The target is an MGMT family protein from Ignisphaera aggregans.

Target sequence: MPITVIEIYRNNILVRKALYEDLKELIYTLVQLIPIGHVVTYSDIAKILGINPRLVGIILSKNNQPIIIPCHRVISSKGLGGYTLLGKKALNLKNELLQIESRGRIAKINLCDYLGLNKLCERHRKL

Starting minibinder sequence: EEEEEEEEELEEEMVKFALEVIEENPEIIKNSEKFKFAFIPYLDEDGKPKFFGILRPDPDGSTIKFIFVYSV

In silico complex, binder last:
């Protein structure tokens, strides 16, 4: 997994491999960069990180801060995908949120393009 | 010229970049309780991303954490 964590504490620097909690933090942060009225796919996020799209889906399903972390803006290539609220499936709410945010005109973007990361995403496509 | 040596060089570059970001942006420490996060691409000479980072300080500013994503 091509992720390095650097922690700077006073005069100390720690370089370490990412843990699962760091990966969660990273994914939740990337999702917050998706503009309102727009959606991306699980694969788009996975390509940025060089990980499996299913792992992206699992991590997003455990989101404890819906709306603040707008995981409803992440869809599958074949449809809405999943959406979990309070441990239960809530696909109707996902669709309603997307319709409200887009005023009925949901726009799909490529997150690699939007963030200017195409070269990095191309290298990760080999996974 | 092994992959392990390339990773070590990239990590050193990341550390240097992280320190430069903190030095150039002292508000990260001064306003740590209000600071959410920053998305920071590191660009090569062609203006294309070599890696990117997400930075987030602890609320008390004691630790500043960078999560860097790179390509091997």
């Amino acid at each position: 997994m091509p992720i390095t964590v650097i922690e700077i504490y006073r005069n100390n620097i720690l370089v370490r491999k990412a843990l699962y909690e760091d990966l969660k933090e990273l994914i939740y942060t990337l999702v917050q960069l998706i503009p309102i009225g727009h959606v991306v796919t699980y694969s788009d996020i996975a390509k940025i990180l060089g990980i499996n799209p299913r792992l992206v889906g699992i991590i997003l399903s455990k989101n404890n801060q819906p709306i603040i972390i707008p995981c409803h803006r992440v869809i599958s290539s074949k449809g809405l995908g999943g959406y979990t609220l309070l441990g239960k499936k809530a696909l109707n709410l996902k669709n309603e949120l997307l319709q409200i945010e887009s005023r009925g005109r949901i726009a799909k973007i490529n997150l690699c393009d939007y963030l200017g990361l195409n070269k990095l995403c191309e290298r990760h496509r080999k996974l | 010229e092994e992959e392990e040596e390339e990773e070590e060089e990239l990590e050193e570059e990341m550390v240097k970049f992280a320190l430069e970001v903190i030095e150039e942006n002292p508000e990260i420490i001064k306003n740590s309780e209000k600071f959410k996060f920053a998305f920071i691409p590191y660009l090569d000479e062609d203006g294309k991303p070599k890696f990117f980072g997400i930075l987030r300080p602890d609320p008390d500013g004691s630790t500043i954490k960078f999560i860097f994503v790179y390509s091997v």

Every structure and outcome described here reflects how a prediction model sees the interface, and none is a laboratory measurement.

Step 1. What does Y70H, in the binder's C-terminal loop, do to the design?

Result: The variant performs about like the parent sequence in silico and is not kept. Y70 rests against target P2 and hydrogen-bonds through its backbone to target H124, whereas histidine finds no lasting partner. The pose shifts, and new hydrogen bonds from the binder's backbone to target R10 and R123 may offset the loss.

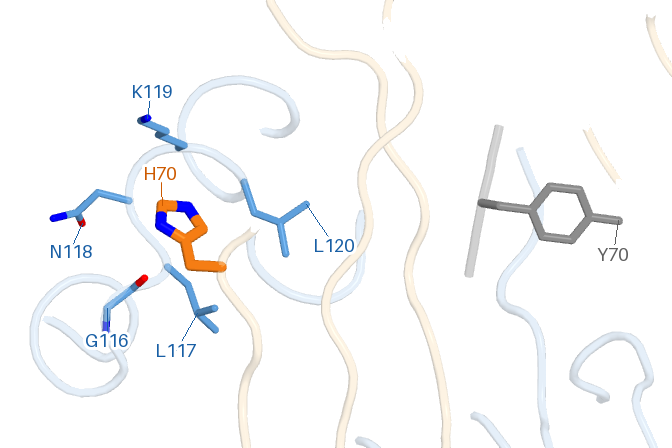
Y70H, with the old binder laid onto the new pose, the old side chain in gray, the new one in orange and target residues G116 to L120 in blue. These views use one predicted model apiece and draw its polar contacts as dashes; the text follows the consensus of the predictions, so the two can differ.

Step 2. How does the binder respond to A18I in its first helix?

Result: It underperforms the parent sequence by a wide margin in silico, so alanine stays. A18 only grazes target I8, and with isoleucine the binder cannot be placed reliably. A bulky, branched side chain probably lacks room here.

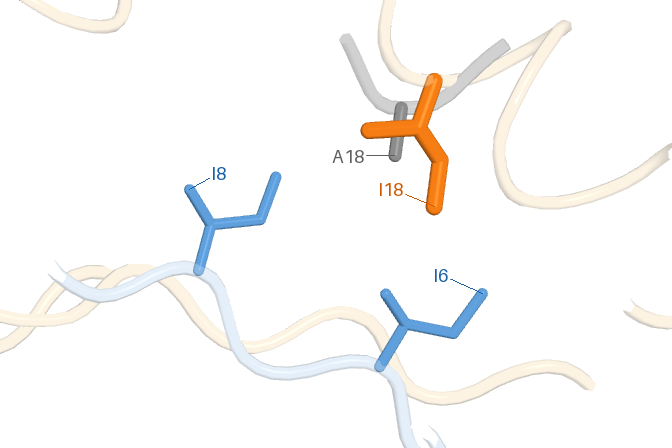
A18I beside target I6 and I8.

Step 3. What follows from F66L in the binder's third strand?

Result: In silico, the mutation underperforms and is dropped. Both residues form a backbone hydrogen bond with target I6, but only phenylalanine also lies against target I8. Leucine appears to preserve the strand pairing while covering less of this hydrophobic surface.

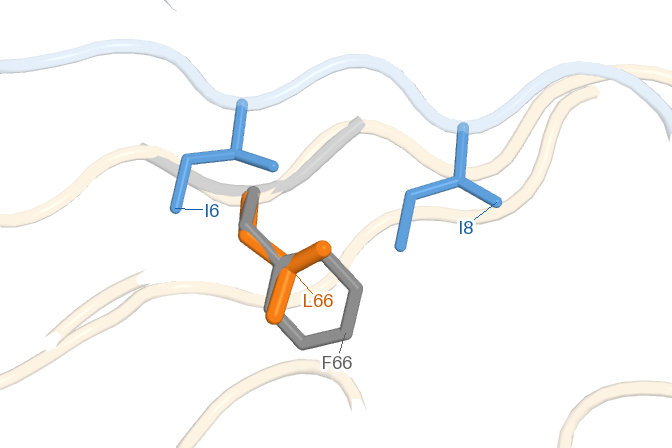
F66L with target I6 and I8.

Step 4. Does K48S, in a binder loop, change the picture?

Result: The computed outcome is about the same, and the parent sequence stands. Serine gives up the lysine's contact with target K119, while a shift in pose brings binder P41 against target M1. The K119 contact seems dispensable.

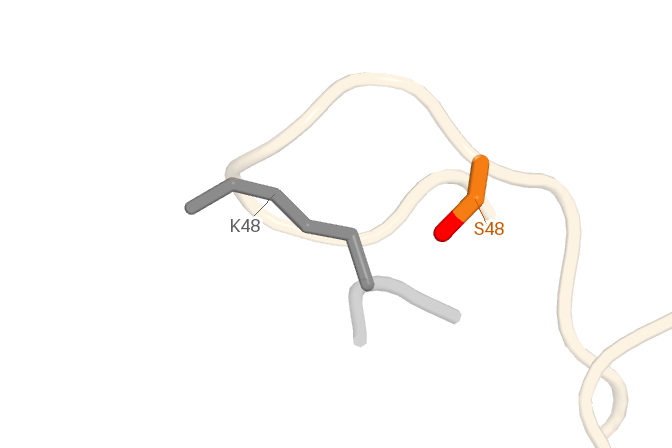
K48S, with the old binder superimposed on the new pose.

Step 5. How do I22P, in the binder's first helix, and S62T, in a loop, fare together?

Result: The pair underperforms in silico, and neither mutation is retained. Proline loses the contact that I22 makes with target I8, although T62 settles against target Y9 and binder K65 reaches target E7. Proline's tendency to disrupt helices makes it a plausible cause, but the two effects are not separated.

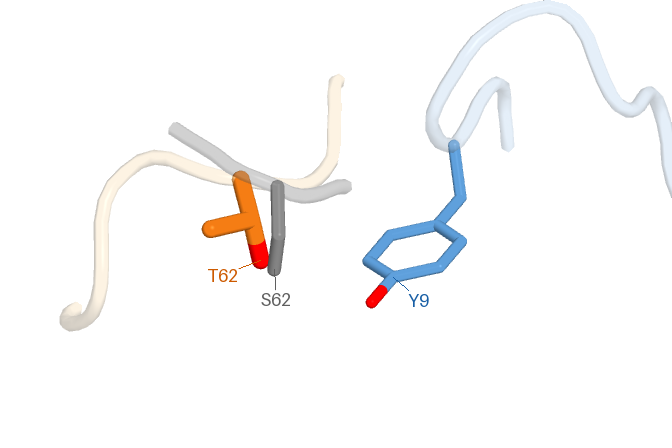
S62T next to target Y9.

Step 6. What happens with P41K in the binder's first strand?

Result: This variant outperforms the parent sequence by a large margin in silico and takes its place. P41 has no consistent target contact, whereas lysine hydrogen-bonds to the backbone of target L115 and lies along target L117. Lysine plausibly suits this spot because its hydrocarbon stem can cover a leucine while its amino group reaches a carbonyl. Removing proline may also help the strand.

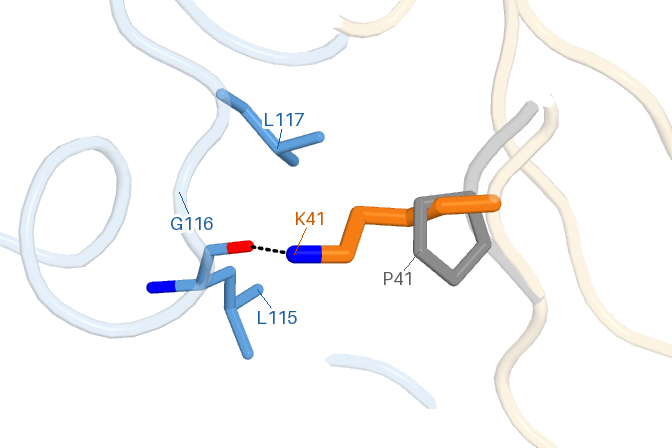
P41K with target L115, G116 and L117.

Step 7. What is the effect of T63S, just before the binder's third strand?

Result: It roughly matches the new parent sequence in silico and is set aside. T63 skims target E7, I8 and Y9, while serine sits more firmly on Y9. Binder S62 loses its own contact with Y9 and binder V15 gains one with target I6, so the changes may largely cancel.

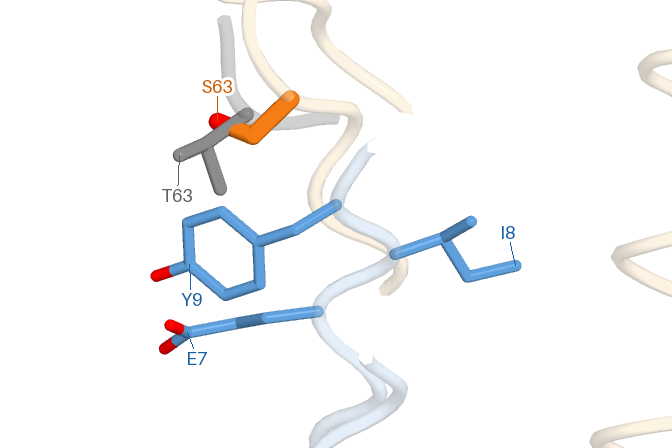
T63S near target E7, I8 and Y9.

Step 8. How does K41R, exchanging one positive binder residue for another, compare?

Result: The two are about level in silico, and K41 remains. Arginine still covers target L117 and hydrogen-bonds to the backbone of target G116 instead of L115. Either long hydrogen-bond donor appears able to do the job.

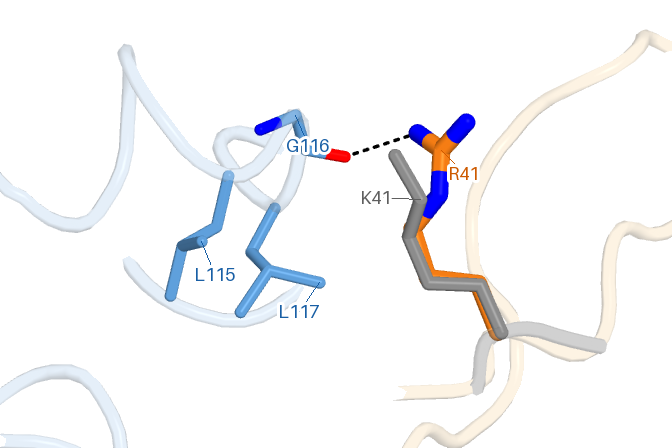
K41R alongside target L115, G116 and L117.

Step 9. What comes of placing a charge in the binder's first helix with A18E?

Result: The design underperforms badly in silico and is discarded. Alanine's light touch on target I8 disappears, glutamate makes no stable contact, and the binder adopts a different pose. Since both a hydrophobic and a charged replacement fare poorly, size is the likelier shared problem.

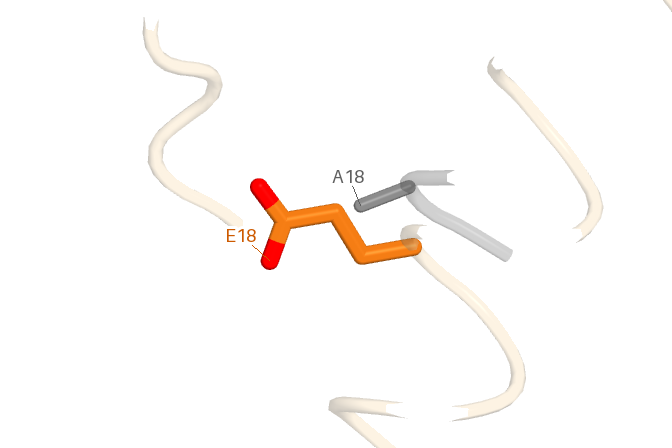
A18E, with the old binder overlaid on the new pose.

Step 10. What do V15I, in the binder's first helix, and the loop mutation T63I do in combination?

Result: They make little computed difference, and neither is adopted. Binder I15 keeps the valine's contact with target I13 and adds target V15. Binder I63 turns a glancing contact with target Y9 into a fuller one, but binder S62 loses its hold there. The added hydrophobic bulk brings no evident net benefit.

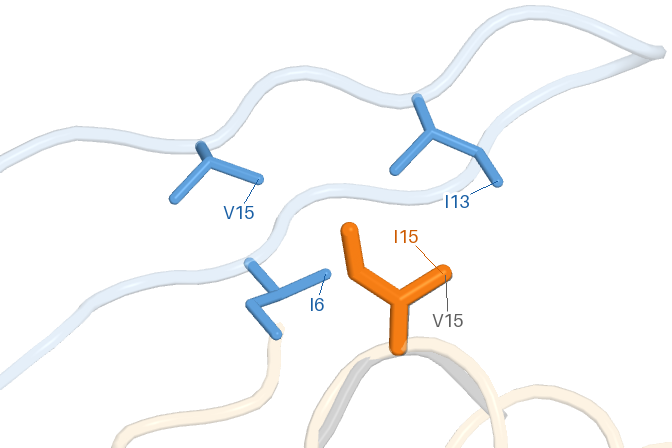
Binder mutation V15I among target I6, I13 and V15.

Step 11. How does the binder's third strand take F66Q?

Result: In silico it underperforms severely, and F66 is retained. Phenylalanine pairs with the backbone of target I6 and covers target I8, while the glutamine variant yields no trustworthy pose. Together with F66L, this suggests that the site favors a large hydrophobic group and tolerates a polar one least.

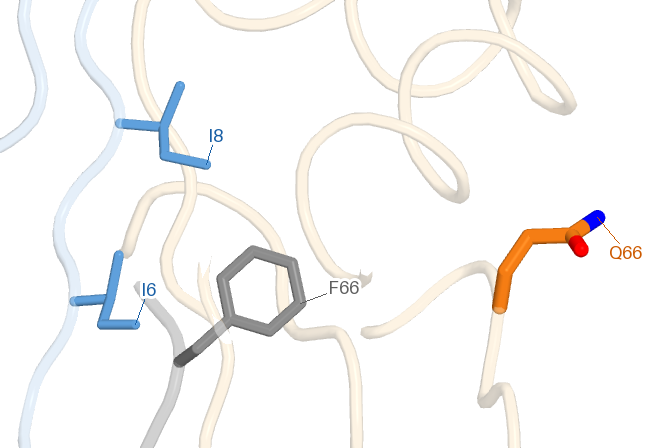
F66Q near target I6 and I8, with the variant laid onto the earlier design's pose.

Step 12. What happens when E1S, at the binder's N-terminus, accompanies the loop mutation P49L?

Result: Together they outperform the parent sequence in silico, and both are carried forward with K41. Position 1 has no persistent target contact before or after, and leucine touches target L117 as proline does. Elsewhere, binder V15 gains target I6 and binder K48 loses target K119. These contacts do not clearly explain the gain, and neither mutation can be credited alone.

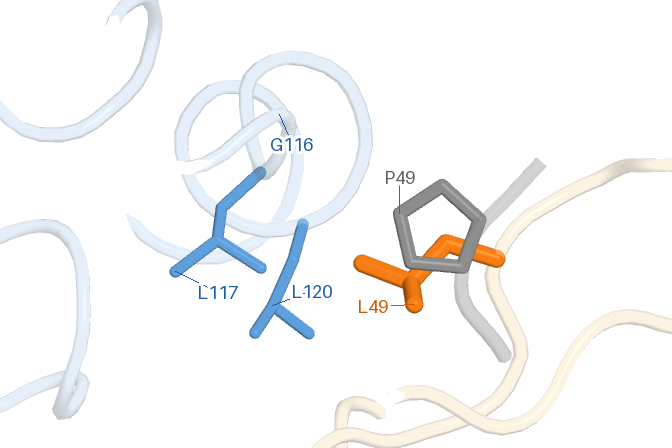
P49L with target G116, L117 and L120.

Step 13. How does the binder fare with E7D in its first helix and R56I in its second strand?

Result: The combination greatly underperforms in silico and is rejected. Neither acid at position 7 engages the target. R56 forms a salt bridge with target E25 and a hydrogen bond with target T29, whereas isoleucine merely leans on E25. Binder I67 also loses target E25, and binder Y70 loses its backbone bond to target P2 and its contact with I3. Taking a polar partner from E25 may be costly, though this step alone cannot show it.

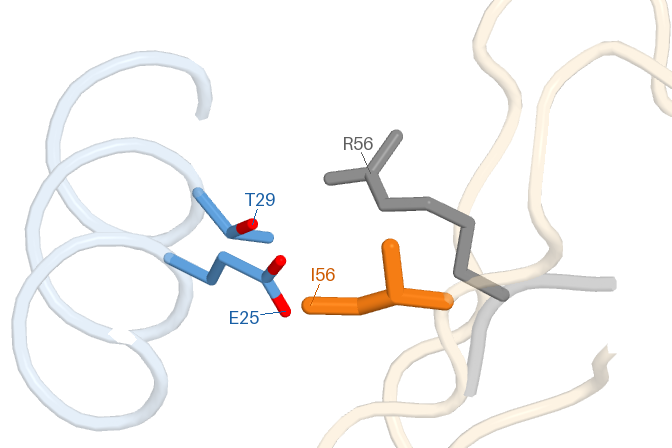
R56I facing target E25 and T29.

Step 14. What about I22M in the binder's first helix with Y70I near its C-terminus?

Result: This variant underperforms heavily in silico, leaving the parent sequence in place. Methionine still meets target I8, but I70 keeps none of the tyrosine's contacts with target P2, I3 and H124, and the binder docks differently. Either mutation, or both, could be responsible.

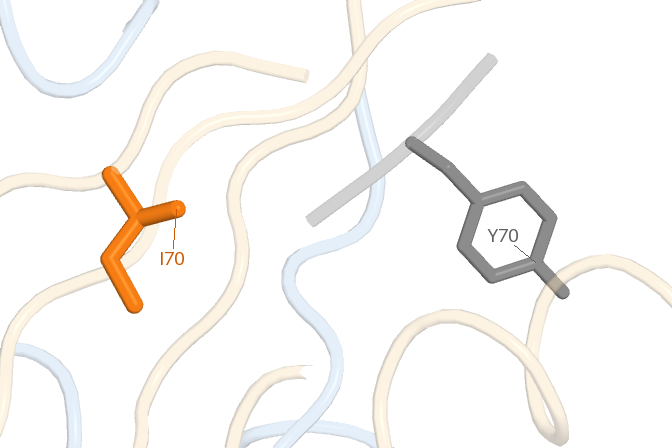
Y70I, with the old binder aligned to the new pose.

Step 15. Where do E11L, in the binder's first helix, and V72N, at its C-terminus, leave the design?

Result: It ends up about even with the parent sequence in silico, and neither mutation is kept. Leucine preserves the glutamate's contact with target V15 and adds target T4, but binder V15 loses target I6, perhaps an even trade. Position 72 exchanges a faint contact with target R123 for one with L127.

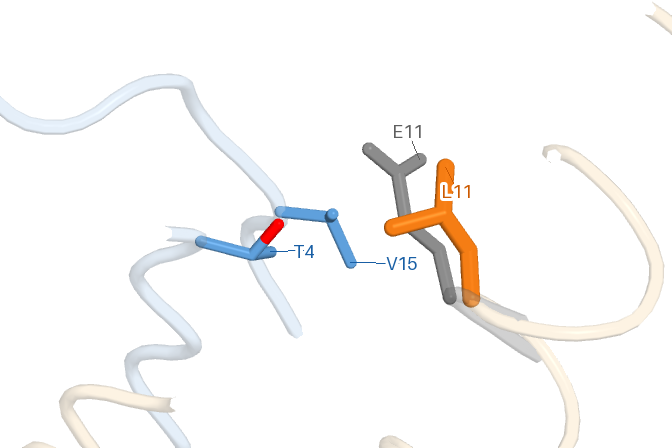
E11L beside target T4 and V15.

Step 16. What does R56T do in the binder's second strand?

Result: Computed performance is essentially unchanged, so R56 stays. Threonine replaces the salt bridge to target E25 with a hydrogen bond and loses the bond to target T29, while binder F52 gains target L30. Compared with the isoleucine variant, this suggests that a polar partner for E25 matters more than a positive charge.

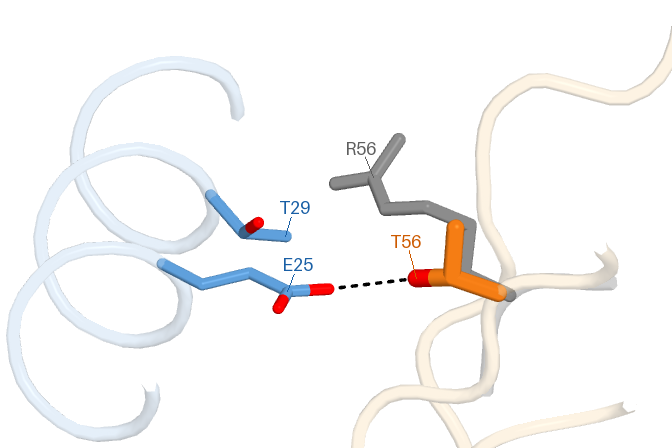
R56T with target E25 and T29.

Step 17. How do F52M, in the binder's second strand, and Y70P, in its terminal loop, play out?

Result: They roughly tie with the parent sequence in silico and are not taken up. Methionine reaches the same target I48, L117 and L120 as phenylalanine, so an aromatic ring may be unnecessary. Proline rests on target M1 and P2 but lacks the tyrosine's backbone hydrogen bonds. Binder V69 and S71 lose target L49 and R123, respectively, while binder E7, L10 and E11 gather around target M1, possibly compensating.

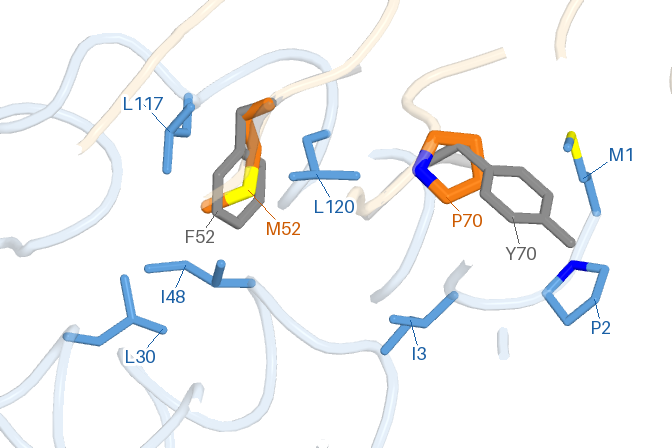
Y70P and F52M with target M1, P2, I3, L30, I48, L117 and L120.

Step 18. What does the binder mutation V72N do by itself?

Result: The prediction hardly moves, and valine remains. Both residues only brush target R123, consistent with a chain end that contributes little to the interface.

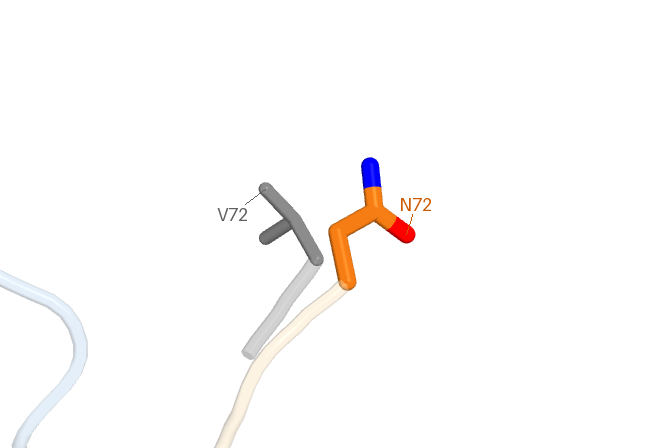
A close view of V72N.

Step 19. And how does the binder mutation E7D behave alone?

Result: It is on a par with the parent sequence in silico and is not kept. Position 7 still has no regular target partner, and new contacts from binder L49 to target L120 and binder V72 to target L127 bring no clear gain. This points to R56I as the likely source of the large drop in step 13, although a joint effect remains possible.

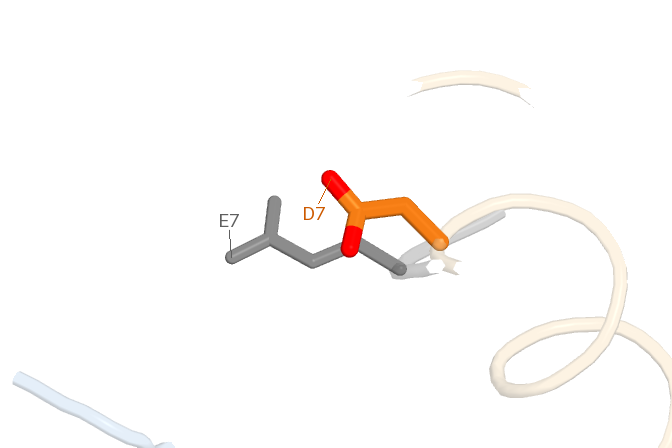
A close view of E7D.

The best design overall comes from step 12. It carries E1S, P41K and P49L, far outperforms the starting sequence in silico, and has a confidently predicted interface.

Final sequence: SEEEEEEEELEEEMVKFALEVIEENPEIIKNSEKFKFAFIKYLDEDGKLKFFGILRPDPDGSTIKFIFVYSV

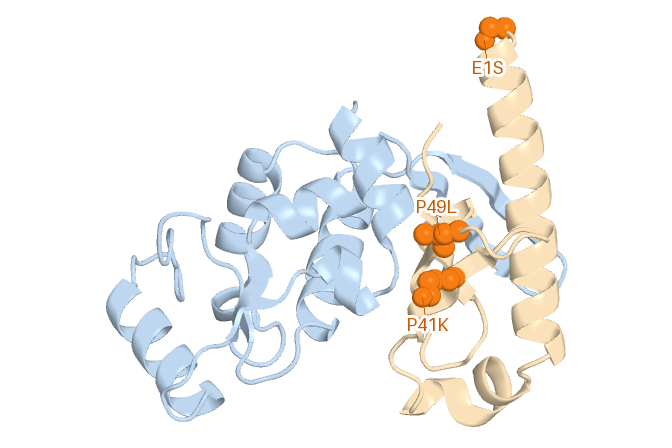
The whole final complex, with the target in pale blue, the binder in pale orange and the side chains that differ from the start as orange spheres.

Against this target, the predictions favor a binder that pairs a strand with the target's N-terminal strand and covers the hydrophobic side chains beside it. Binder I64, F66, F68 and Y70 form backbone hydrogen bonds with target I8, I6, T4 and P2, respectively. Phenylalanine does best of the residues tried at binder position 66. Binder M14, V15, L19 and I22 supply a hydrophobic helix face over target T4, I6, I8 and I13, with a small alanine favored at binder position 18.

The modelled interface also uses hydrophobic residues at binder positions 37, 39, 49, 52, 54, 67 and 69 to cover a surface including target L26, L33, I48, L49, L115, L117 and L120. Around it, the predictions favor a long donor, lysine or arginine, at binder position 41 for the backbone of target L115 or G116, and a polar residue such as arginine or threonine at 56 for target E25. Binder K65 adds salt bridges to target D22 and E25, though it is never varied.

The predictions argue against enlarging binder position 18, making 66 smaller or polar, restoring proline at 41 and, probably, putting a purely hydrophobic residue at 56. Replacing binder I22 also calls for caution, although that evidence comes only from paired mutations. The substitutions tried at binder positions 7, 48, 63 and 72 make little computed difference on their own.